Student: What is the target, and where does the binder sit on it?

Tutor: It is a DUF3861 domain-containing protein from Acidobacteriaceae. The site is mostly helical, combining a stretch near the start of the chain with a helix near its end. All structures and binding effects here are model predictions, and experiments might show something different.

Student: The target sequence is: MYQYRITLEGLGALEGSTAVFETENHDDLFVVLGRMAGRLGLSEEETKSFGVGLKLFGEPILKHKDNALLQTMKPAFLEFMKTMKEQIIAQEKAAQEAEAAK

The starting binder, a nanobody numbered sequentially along its chain, is: QVQLVESGGGLVQAGGSLRLSCAASGSLANYYAIGWYRQAPGKQRELVAAIYKFFPPAYADSVKGRFTLSRDNAKNTVYLQMNSLKPEDTAVYYCNVNYGGEYWGQGTQVTVSS

Co-folded model of the target and the binder:
Amino acid sequence: MYQYRITLEGLGALEGSTAVFETENHDDLFVVLGRMAGRLGLSEEETKSFGVGLKLFGEPILKHKDNALLQTMKPAFLEFMKTMKEQIIAQEKAAQEAEAAK
Amino acid sequence: QVQLVESGGGLVQAGGSLRLSCAASGSLANYYAIGWYRQAPGKQRELVAAIYKFFPPAYADSVKGRFTLSRDNAKNTVYLQMNSLKPEDTAVYYCNVNYGGEYWGQGTQVTVSS
């Protein structure tokens, strides 16, 4: 288990407002973000936001099997994760093949 | 696909130093992460130090200031310099890389005696 402290710090009009919480994940999120980089049609900043958000969003859905609301999302979440992983893997293989051909 | 060869473990007295080496078969620049994990008897494997492709390096709190991760890209080798060793650093140390999949070395024993 990897541990993280998440800090939301308000900017501009929200300066001075913060929220801090700690979370755990089985994944090294810095590896996850690196694998996503350049492979989802997102900017660098969007990739960080999406990747962290995805991991935080998914954990309660997978953990709370008796929560009826969260379980309505679970089939779609699992299908999304499968599709996203297939896209990342395909692009990794294409990049590795292009590098090997040089 | 990725081959990892670890070396540099051994027995050392508390306060001593060791340098672990991990030679990789591929280019270090292509890995999303490369670093070291350790596992003591009866404990979970834990991250010691990692170099990331796109983020600053990470160190476990218990080793900050004592351990230094470095690399030699020409030799495709990562080093873990371990100074001021303590008995609680006793573990099997594993080289680890991530290149789309996760790859592990066989491990090298580090034993720190009082």
């Amino acid at each position: 288990m990897y541990q993280y402290r998440i800090t939301l710090e308000g900017l501009g009009a929200l300066e001075g407002s913060t929220a801090v919480f700690e979370t755990e994940n089985h994944d090294d999120l810095f590896v996850v973000l690196g694998r996503m980089a350049g492979r989802l049609g997102l900017s660098e900043e969007e990739t960080k936001s999406f990747g962290v958000g995805l991991k935080l969003f998914g954990e309660p859905i997978l953990k709370h099997k008796d929560n009826a609301l969260l379980q309505t999302m679970k089939p779609a979440f699992l299908e999304f994760m499968k599709t996203m992983k297939e896209q990342i893997i395909a692009q990794e293989k294409a990049a590795q093949e292009a590098e090997a051909a040089k | 696909q990725v081959q990892l060869v670890e070396s540099g473990g051994g027995l050392v007295q508390a306060g001593g130093s060791l340098r672990l080496s991990c030679a990789a078969s591929g280019s270090l620049a292509n890995y999303y992460a490369i670093g070291w994990y350790r596992q003591a008897p009866g404990k979970q494997r834990e991250l010691v130090a990692a170099i990331y492709k796109f983020f600053p390096p990470a160190y476990a709190d218990s080793v900050k200031g004592r351990f230094t991760l470095s690399r030699d890209n020409a030799k495709n080798t990562v080093y873990l310099q371990m100074n001021s060793l303590k008995p609680e650093d006793t573990a099997v140390y594993y080289c680890n890389v991530n290149y789309g999949g996760e790859y592990w070395g066989q491990g090298t024993q580090v034993t720190v005696s009082s």

What happens with Ala33Gly and Asn98Glu? Binder Ala33 grazes target Val31, and binder Asn98 rests against it.

Tutor: The pair is predicted to diminish binding sharply, and no reliable pose emerges. A charge beside hydrophobic Val31 may be costly, or glycine may loosen CDR1.

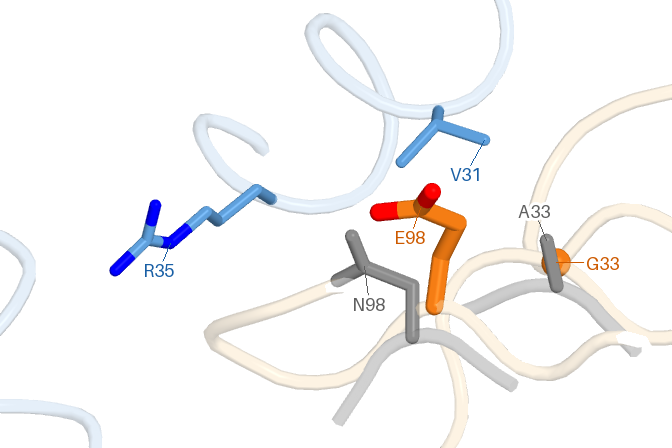
Asn98Glu and Ala33Gly near target Val31 and Arg35, with old side chains gray, new ones orange and target residues blue. These views use one predicted model apiece and draw its polar contacts as dashes; the text counts only contacts that most of the models share.

Student: What about Phe54Tyr with Asn98Ser? The phenylalanine lies on target Gly34, the asparagine on Val31.

Tutor: This mutant ranks better and becomes the working design. Tyr54 covers Gly34 and reaches target Ala37, while Ser98 stays on Val31. The backbone of binder Gly100 loses its hydrogen bond to target Arg35. The wider reach may help, but either edit could be responsible.

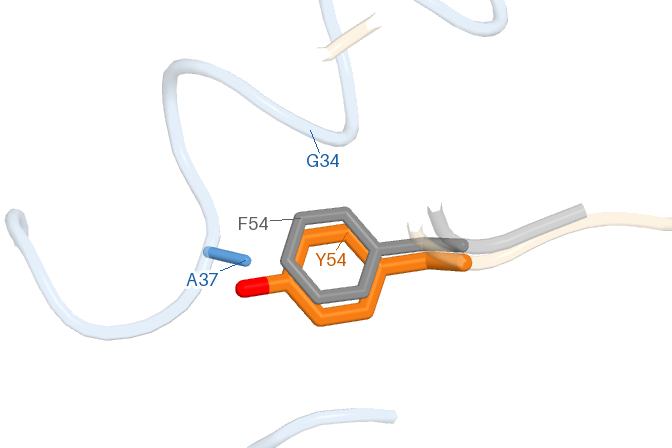
Phe54Tyr beside target Gly34 and Ala37.

Student: Next is Tyr99Met in CDR3. That tyrosine hydrogen-bonds to target Arg39 and leans on Glu92 and Gln96.

Tutor: The edit is predicted to boost binding, so it is carried forward. Met99 makes a backbone hydrogen bond to Gln96, and binder Ala29 now meets target Glu99. Perhaps a flexible side chain lets the loops settle more comfortably than a rigid ring does.

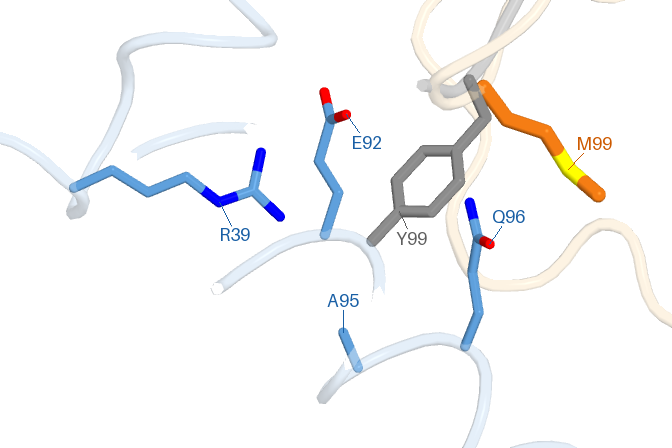
Tyr99Met among target Arg39, Glu92, Ala95 and Gln96.

Student: And Ser27Tyr with Tyr54Val? Binder Ser27 touches and hydrogen-bonds to target Glu99, while Tyr54 spans Gly34 and Ala37.

Tutor: By the score, this is far inferior. Tyr27 preserves the Glu99 contacts, but Val54 hardly reaches Gly34, even as binder Tyr32 and Tyr52 gain packing. Glycine leaves a helix surface exposed, and valine may be too short to cover it, although the bulk of Tyr27 could also matter.

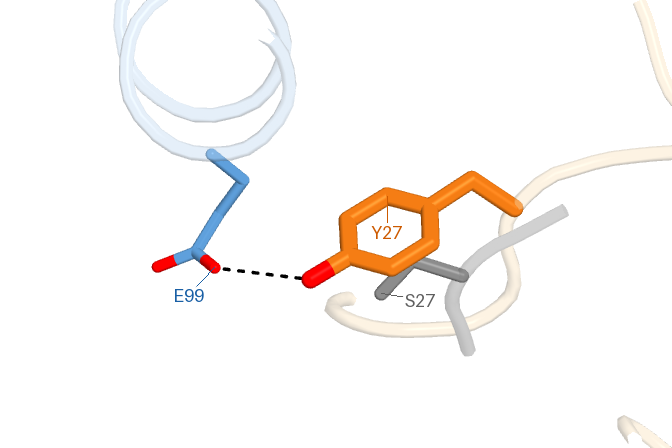
Ser27Tyr next to target Glu99.

Student: Suppose we combine Tyr32Leu and Phe55Tyr. Tyr32 sits against target Val31, Gly34, Arg35 and Glu92, with hydrogen bonds to Arg39 and Glu92. Phe55 lies on target Phe30 and Leu33.

Tutor: That is predicted to be very damaging, and the binder's placement becomes uncertain. Leucine's side chain cannot make those hydrogen bonds, which makes it a suspect, but the pairing prevents a firm verdict.

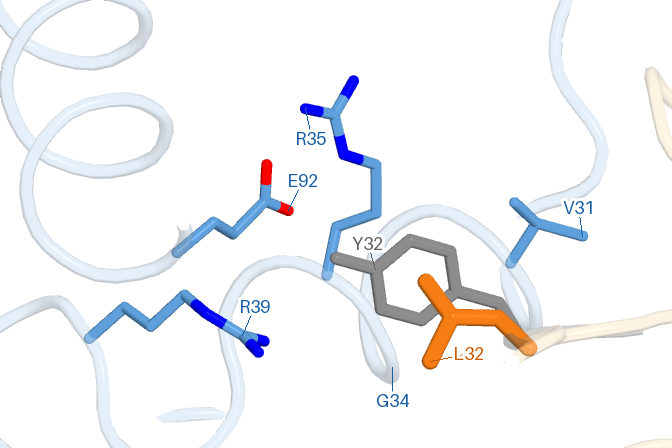
Tyr32Leu with target Val31, Gly34, Arg35, Arg39 and Glu92.

Student: How do Ser98Asn and Gly101Leu fare? Ser98 touches target Val31, and binder Gly101 has no lasting contact.

Tutor: They are predicted to be advantageous, and both join the working design. The restored Asn98 only brushes Val31, Leu101 has no consistent partner on the target, and Met99 loses its backbone bond to Gln96. The contacts don't explain the gain.

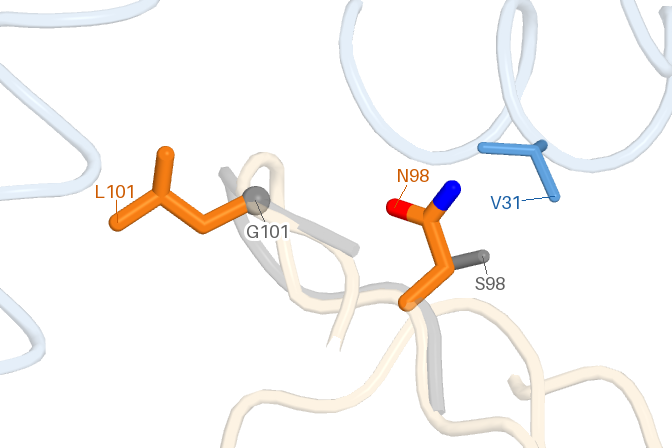
Ser98Asn and Gly101Leu, shown with target Val31.

Student: Consider Ser27Asp and Tyr32His. The serine bonds to target Glu99, and the tyrosine links Arg39 with Glu92 while covering Gly34 and Arg35.

Tutor: The mutant ranks much worse. Asp27 puts a negative charge close to Glu99, which probably repels it. His32 still touches Arg35 and bonds to Glu92, but loses Gly34 and Arg39. Both edits may contribute.

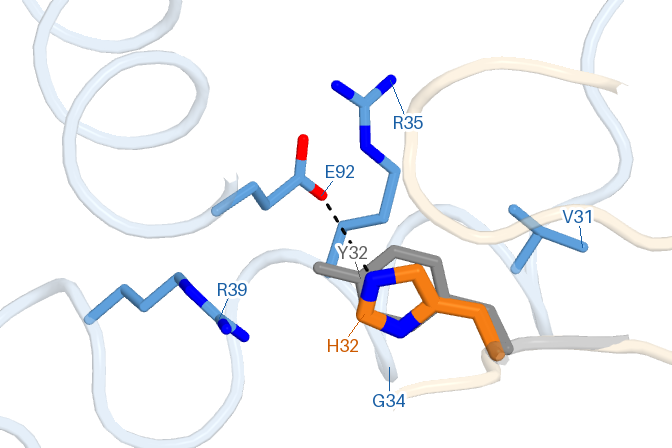
Tyr32His amid target Val31, Gly34, Arg35, Arg39 and Glu92.

Student: What about Tyr32Asp alone, replacing that same ring between target Arg39 and Glu92?

Tutor: It is predicted to diminish binding greatly. Asp32 forms a salt bridge with Arg39 and still touches Gly34 and Arg35, but it loses Glu92. Binder Ser27 and Ala29 also leave Glu99, and new packing elsewhere does not compensate. This site holds both charges, so it seems to favor a long, neutral side chain that can bond to each.

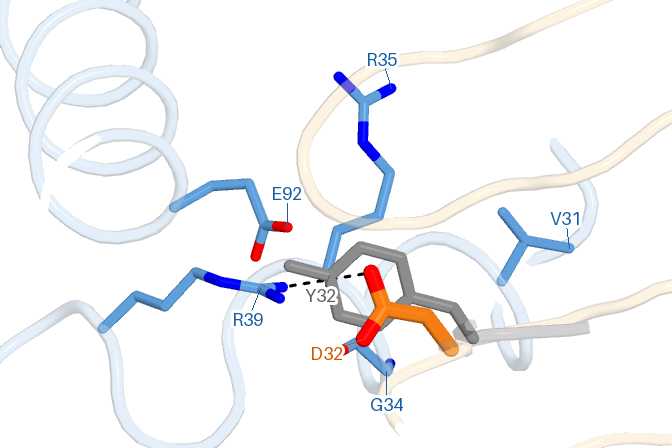
Tyr32Asp facing target Gly34, Arg35, Arg39 and Glu92.

Student: Then take Tyr32Phe with Asn30Pro. Tyr32 has its bonds to Arg39 and Glu92, and binder Asn30 rests on target Ala95, hydrogen-bonding to its backbone.

Tutor: Together they are predicted to be severely damaging. Phe32 retains the packing but has no hydroxyl for hydrogen bonding. Pro30 loses Ala95, and the Glu99 contacts disappear too. A ring alone may be insufficient, though proline could also distort CDR1.

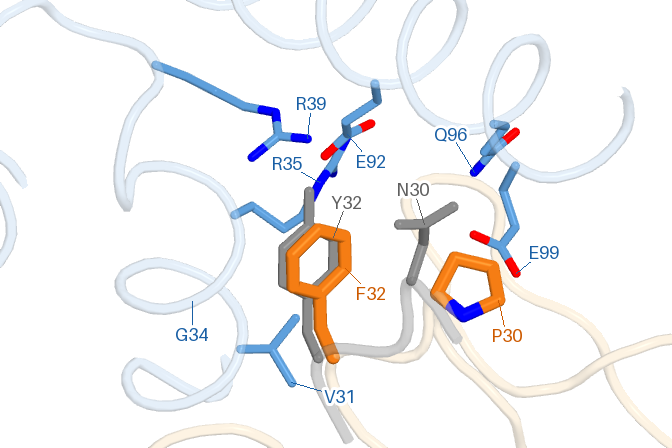
Tyr32Phe and Asn30Pro near target Arg35, Arg39, Glu92, Gln96 and Glu99.

Student: In CDR2, what do Tyr52Asn and Tyr54Phe do? Tyr52 lies across target Asp28, Phe30 and Val31 and hydrogen-bonds to Asp28. Tyr54 covers Gly34.

Tutor: The result is markedly inferior by the score. Asn52 makes no stable contact, and framework Tyr37 loses its hydrogen bond to target Tyr2. Phe54 still covers Gly34, as it does in the starting binder, so shortening residue 52 is the likelier cause.

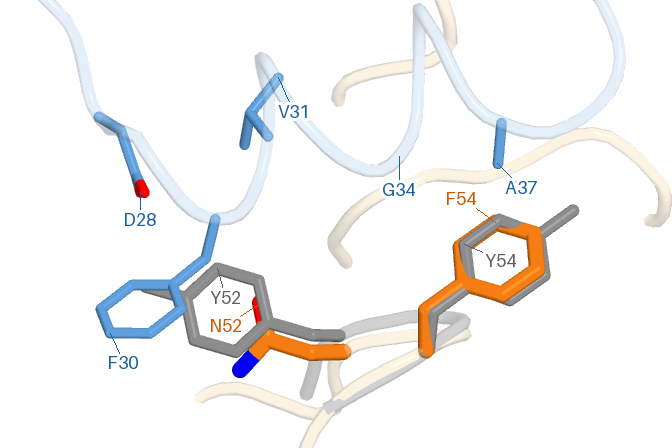
Tyr52Asn and Tyr54Phe with target Asp28, Phe30, Val31, Gly34 and Ala37.

Student: And Tyr32Gly plus Phe55Val? One ring bridges target Arg39 and Glu92, and the other sits on Phe30 and Leu33.

Tutor: This ranks far worse, with no dependable model of the complex. Removing one side chain and shrinking the other presumably takes away both polar bonds and hydrophobic packing.

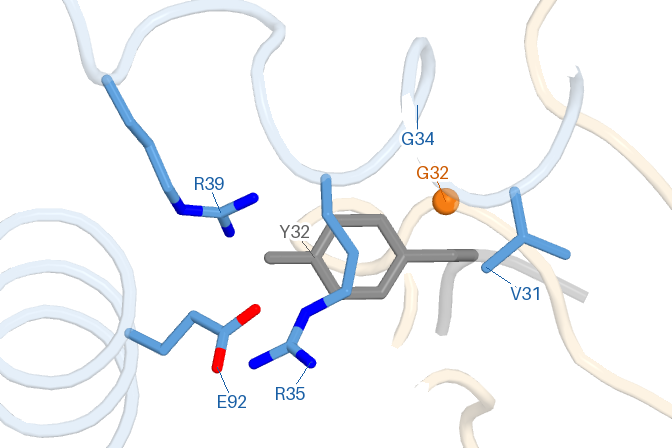
Tyr32Gly by target Val31, Gly34, Arg35, Arg39 and Glu92.

Student: How about Tyr54His and Gly100Tyr? Tyr54 rests on target Gly34, while Gly100 just skims Arg35 and Glu92.

Tutor: The combination is predicted to diminish binding. Tyr100 gains packing against target Glu92 and Lys93, but His54 has no persistent contact. Uncovering Gly34 may outweigh that gain, or the loop may need glycine's flexibility.

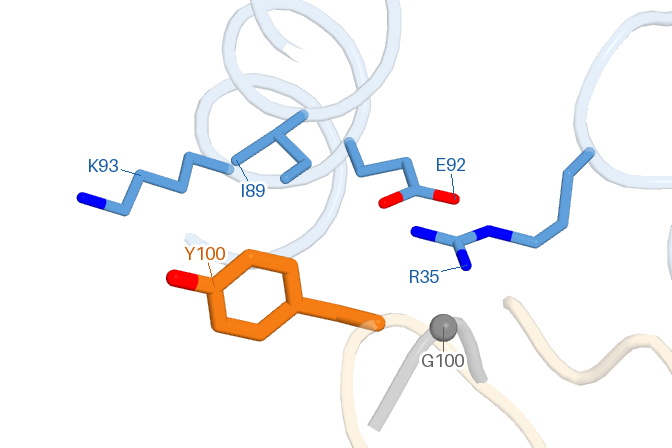
Gly100Tyr alongside target Arg35, Ile89, Glu92 and Lys93.

Student: What follows from Tyr52Trp with Tyr54Arg? The old rings contact target Asp28, Phe30 and Val31, and Gly34, respectively.

Tutor: They are predicted to be highly damaging, and the pose is too uncertain to interpret. Tryptophan is bulkier and lacks the hydroxyl that can bond to Asp28, while arginine adds a charge. This mutant cannot separate those effects.

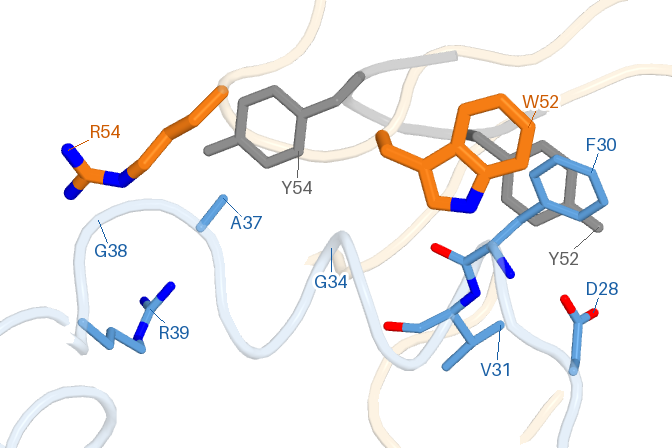
Tyr52Trp and Tyr54Arg around target Asp28, Phe30, Val31, Gly34, Ala37 and Arg39.

Student: Take Ser27Gly and Tyr52Arg. The serine hydrogen-bonds to target Glu99, and the tyrosine to Asp28, beside Phe30 and Val31.

Tutor: This mutant ranks much worse and yields no trustworthy pose. Arginine could in principle pair with Asp28, but may suit the hydrophobic neighbors poorly. Glycine also removes the serine hydroxyl, so the blame may be shared.

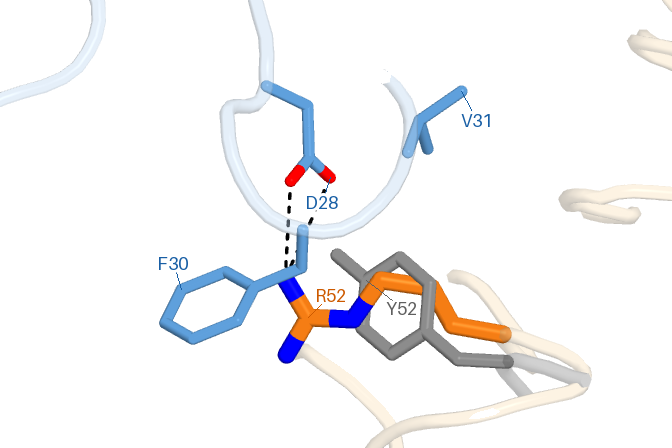
Tyr52Arg near target Asp28, Phe30 and Val31.

Student: What if Tyr54Arg comes with Phe55Tyr? Tyr54 covers target Gly34, and Phe55 touches Phe30 and Leu33.

Tutor: The pair is predicted to be tolerated, ranking about level, so the working design stays. Arg54 lies against Ala37, and Tyr55 keeps the Phe30 and Leu33 contacts. Since both substitutions can be accommodated here, their earlier partners, Tyr52Trp and Tyr32Leu, look more responsible for those losses.

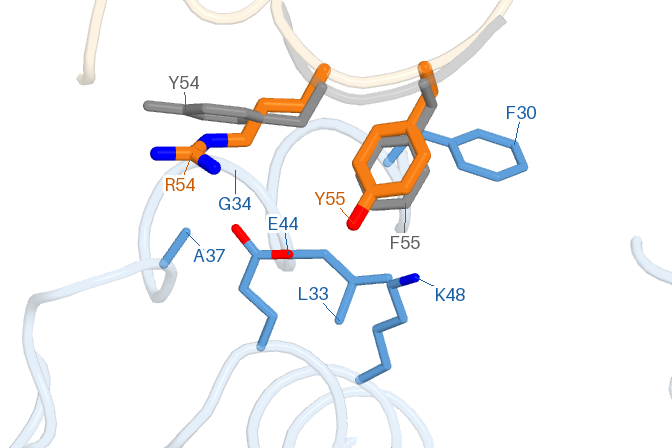
Phe55Tyr and Tyr54Arg with target Phe30, Leu33, Gly34, Ala37, Glu44 and Lys48.

Student: And Leu28Ile with Met99Tyr? Binder Leu28 has no regular target contact, and Met99 only grazes Glu92 and Gln96.

Tutor: That is inferior by the score. Ile28 stays clear of the target and Tyr99 is as marginal as the methionine, but Ser27 and Ala29 lose Glu99. This fits the earlier preference for Met99, although isoleucine might also shift CDR1.

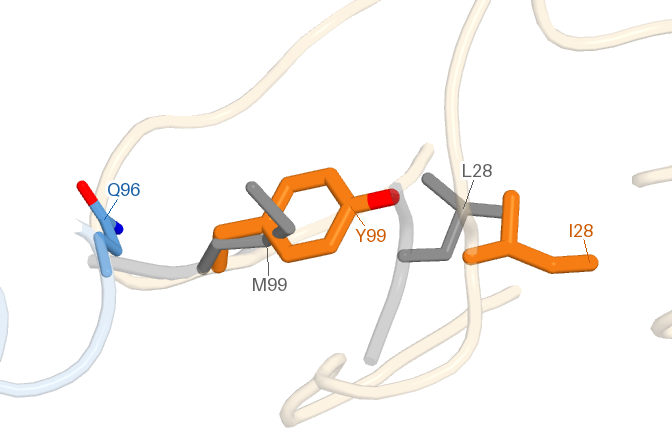
Met99Tyr and Leu28Ile, shown with target Gln96.

Student: What about Tyr52Asn with Gly100Leu? Tyr52 spans target Asp28, Phe30 and Val31, and Gly100 lightly touches Arg35 and Glu92.

Tutor: These edits are predicted to diminish binding steeply, leaving no convincing pose. Asparagine is again probably too short, and leucine may add crowding.

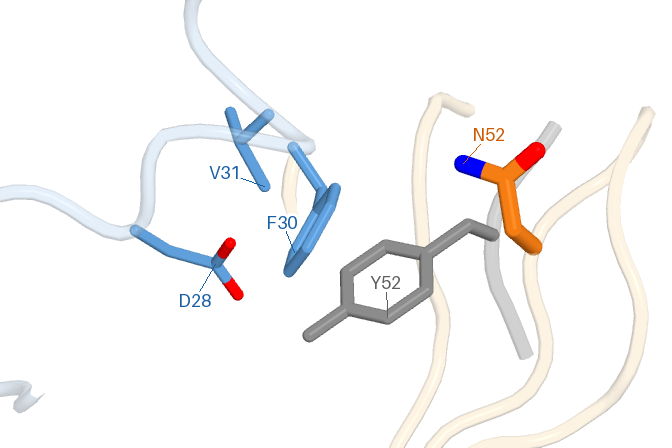
Tyr52Asn by target Asp28, Phe30 and Val31, with the mutant laid onto the earlier design's pose.

Student: Which design comes out best overall?

Tutor: The one carrying Phe54Tyr, Tyr99Met and Gly101Leu, with residue 98 back to asparagine. It ranks far better than the start, and its interface is predicted with confidence.

Its sequence is: QVQLVESGGGLVQAGGSLRLSCAASGSLANYYAIGWYRQAPGKQRELVAAIYKYFPPAYADSVKGRFTLSRDNAKNTVYLQMNSLKPEDTAVYYCNVNMGLEYWGQGTQVTVSS

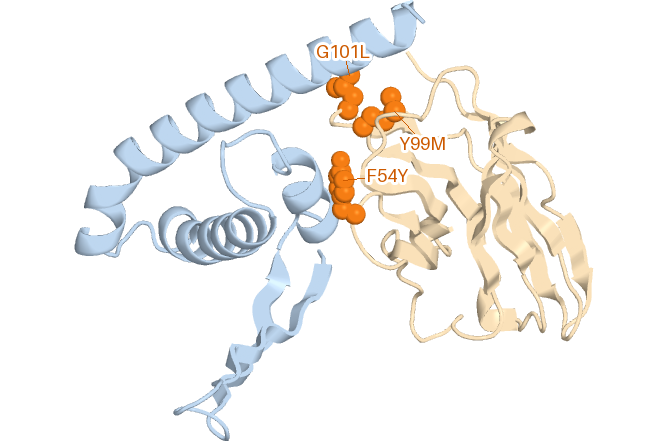
The whole final complex, with the target pale blue, the binder pale orange and side chains that differ from the start as orange spheres.

Student: So what does this target want from a binder?

Tutor: The predictions favor tyrosine at binder position 32, covering target Gly34 and Arg35 while bonding to Arg39 and Glu92. They also favor Tyr52, with its ring on Phe30 and Val31 and a hydrogen bond to Asp28. Every mutant replacing either ranks far worse, though only Tyr32Asp is seen alone.

Position 55 appears to suit an aromatic ring against Phe30 and Leu33, and position 54 a side chain large enough to reach Gly34 or Ala37. Neutral, polar Ser27 and Asn30 hold target Glu99 and Ala95, while framework Tyr37 bonds to target Tyr2. In CDR3, methionine is preferred to tyrosine at 99.

The predictions argue against shrinking the interface rings, placing an acid beside Glu99, or giving up Tyr32's reach to both charges for a salt bridge.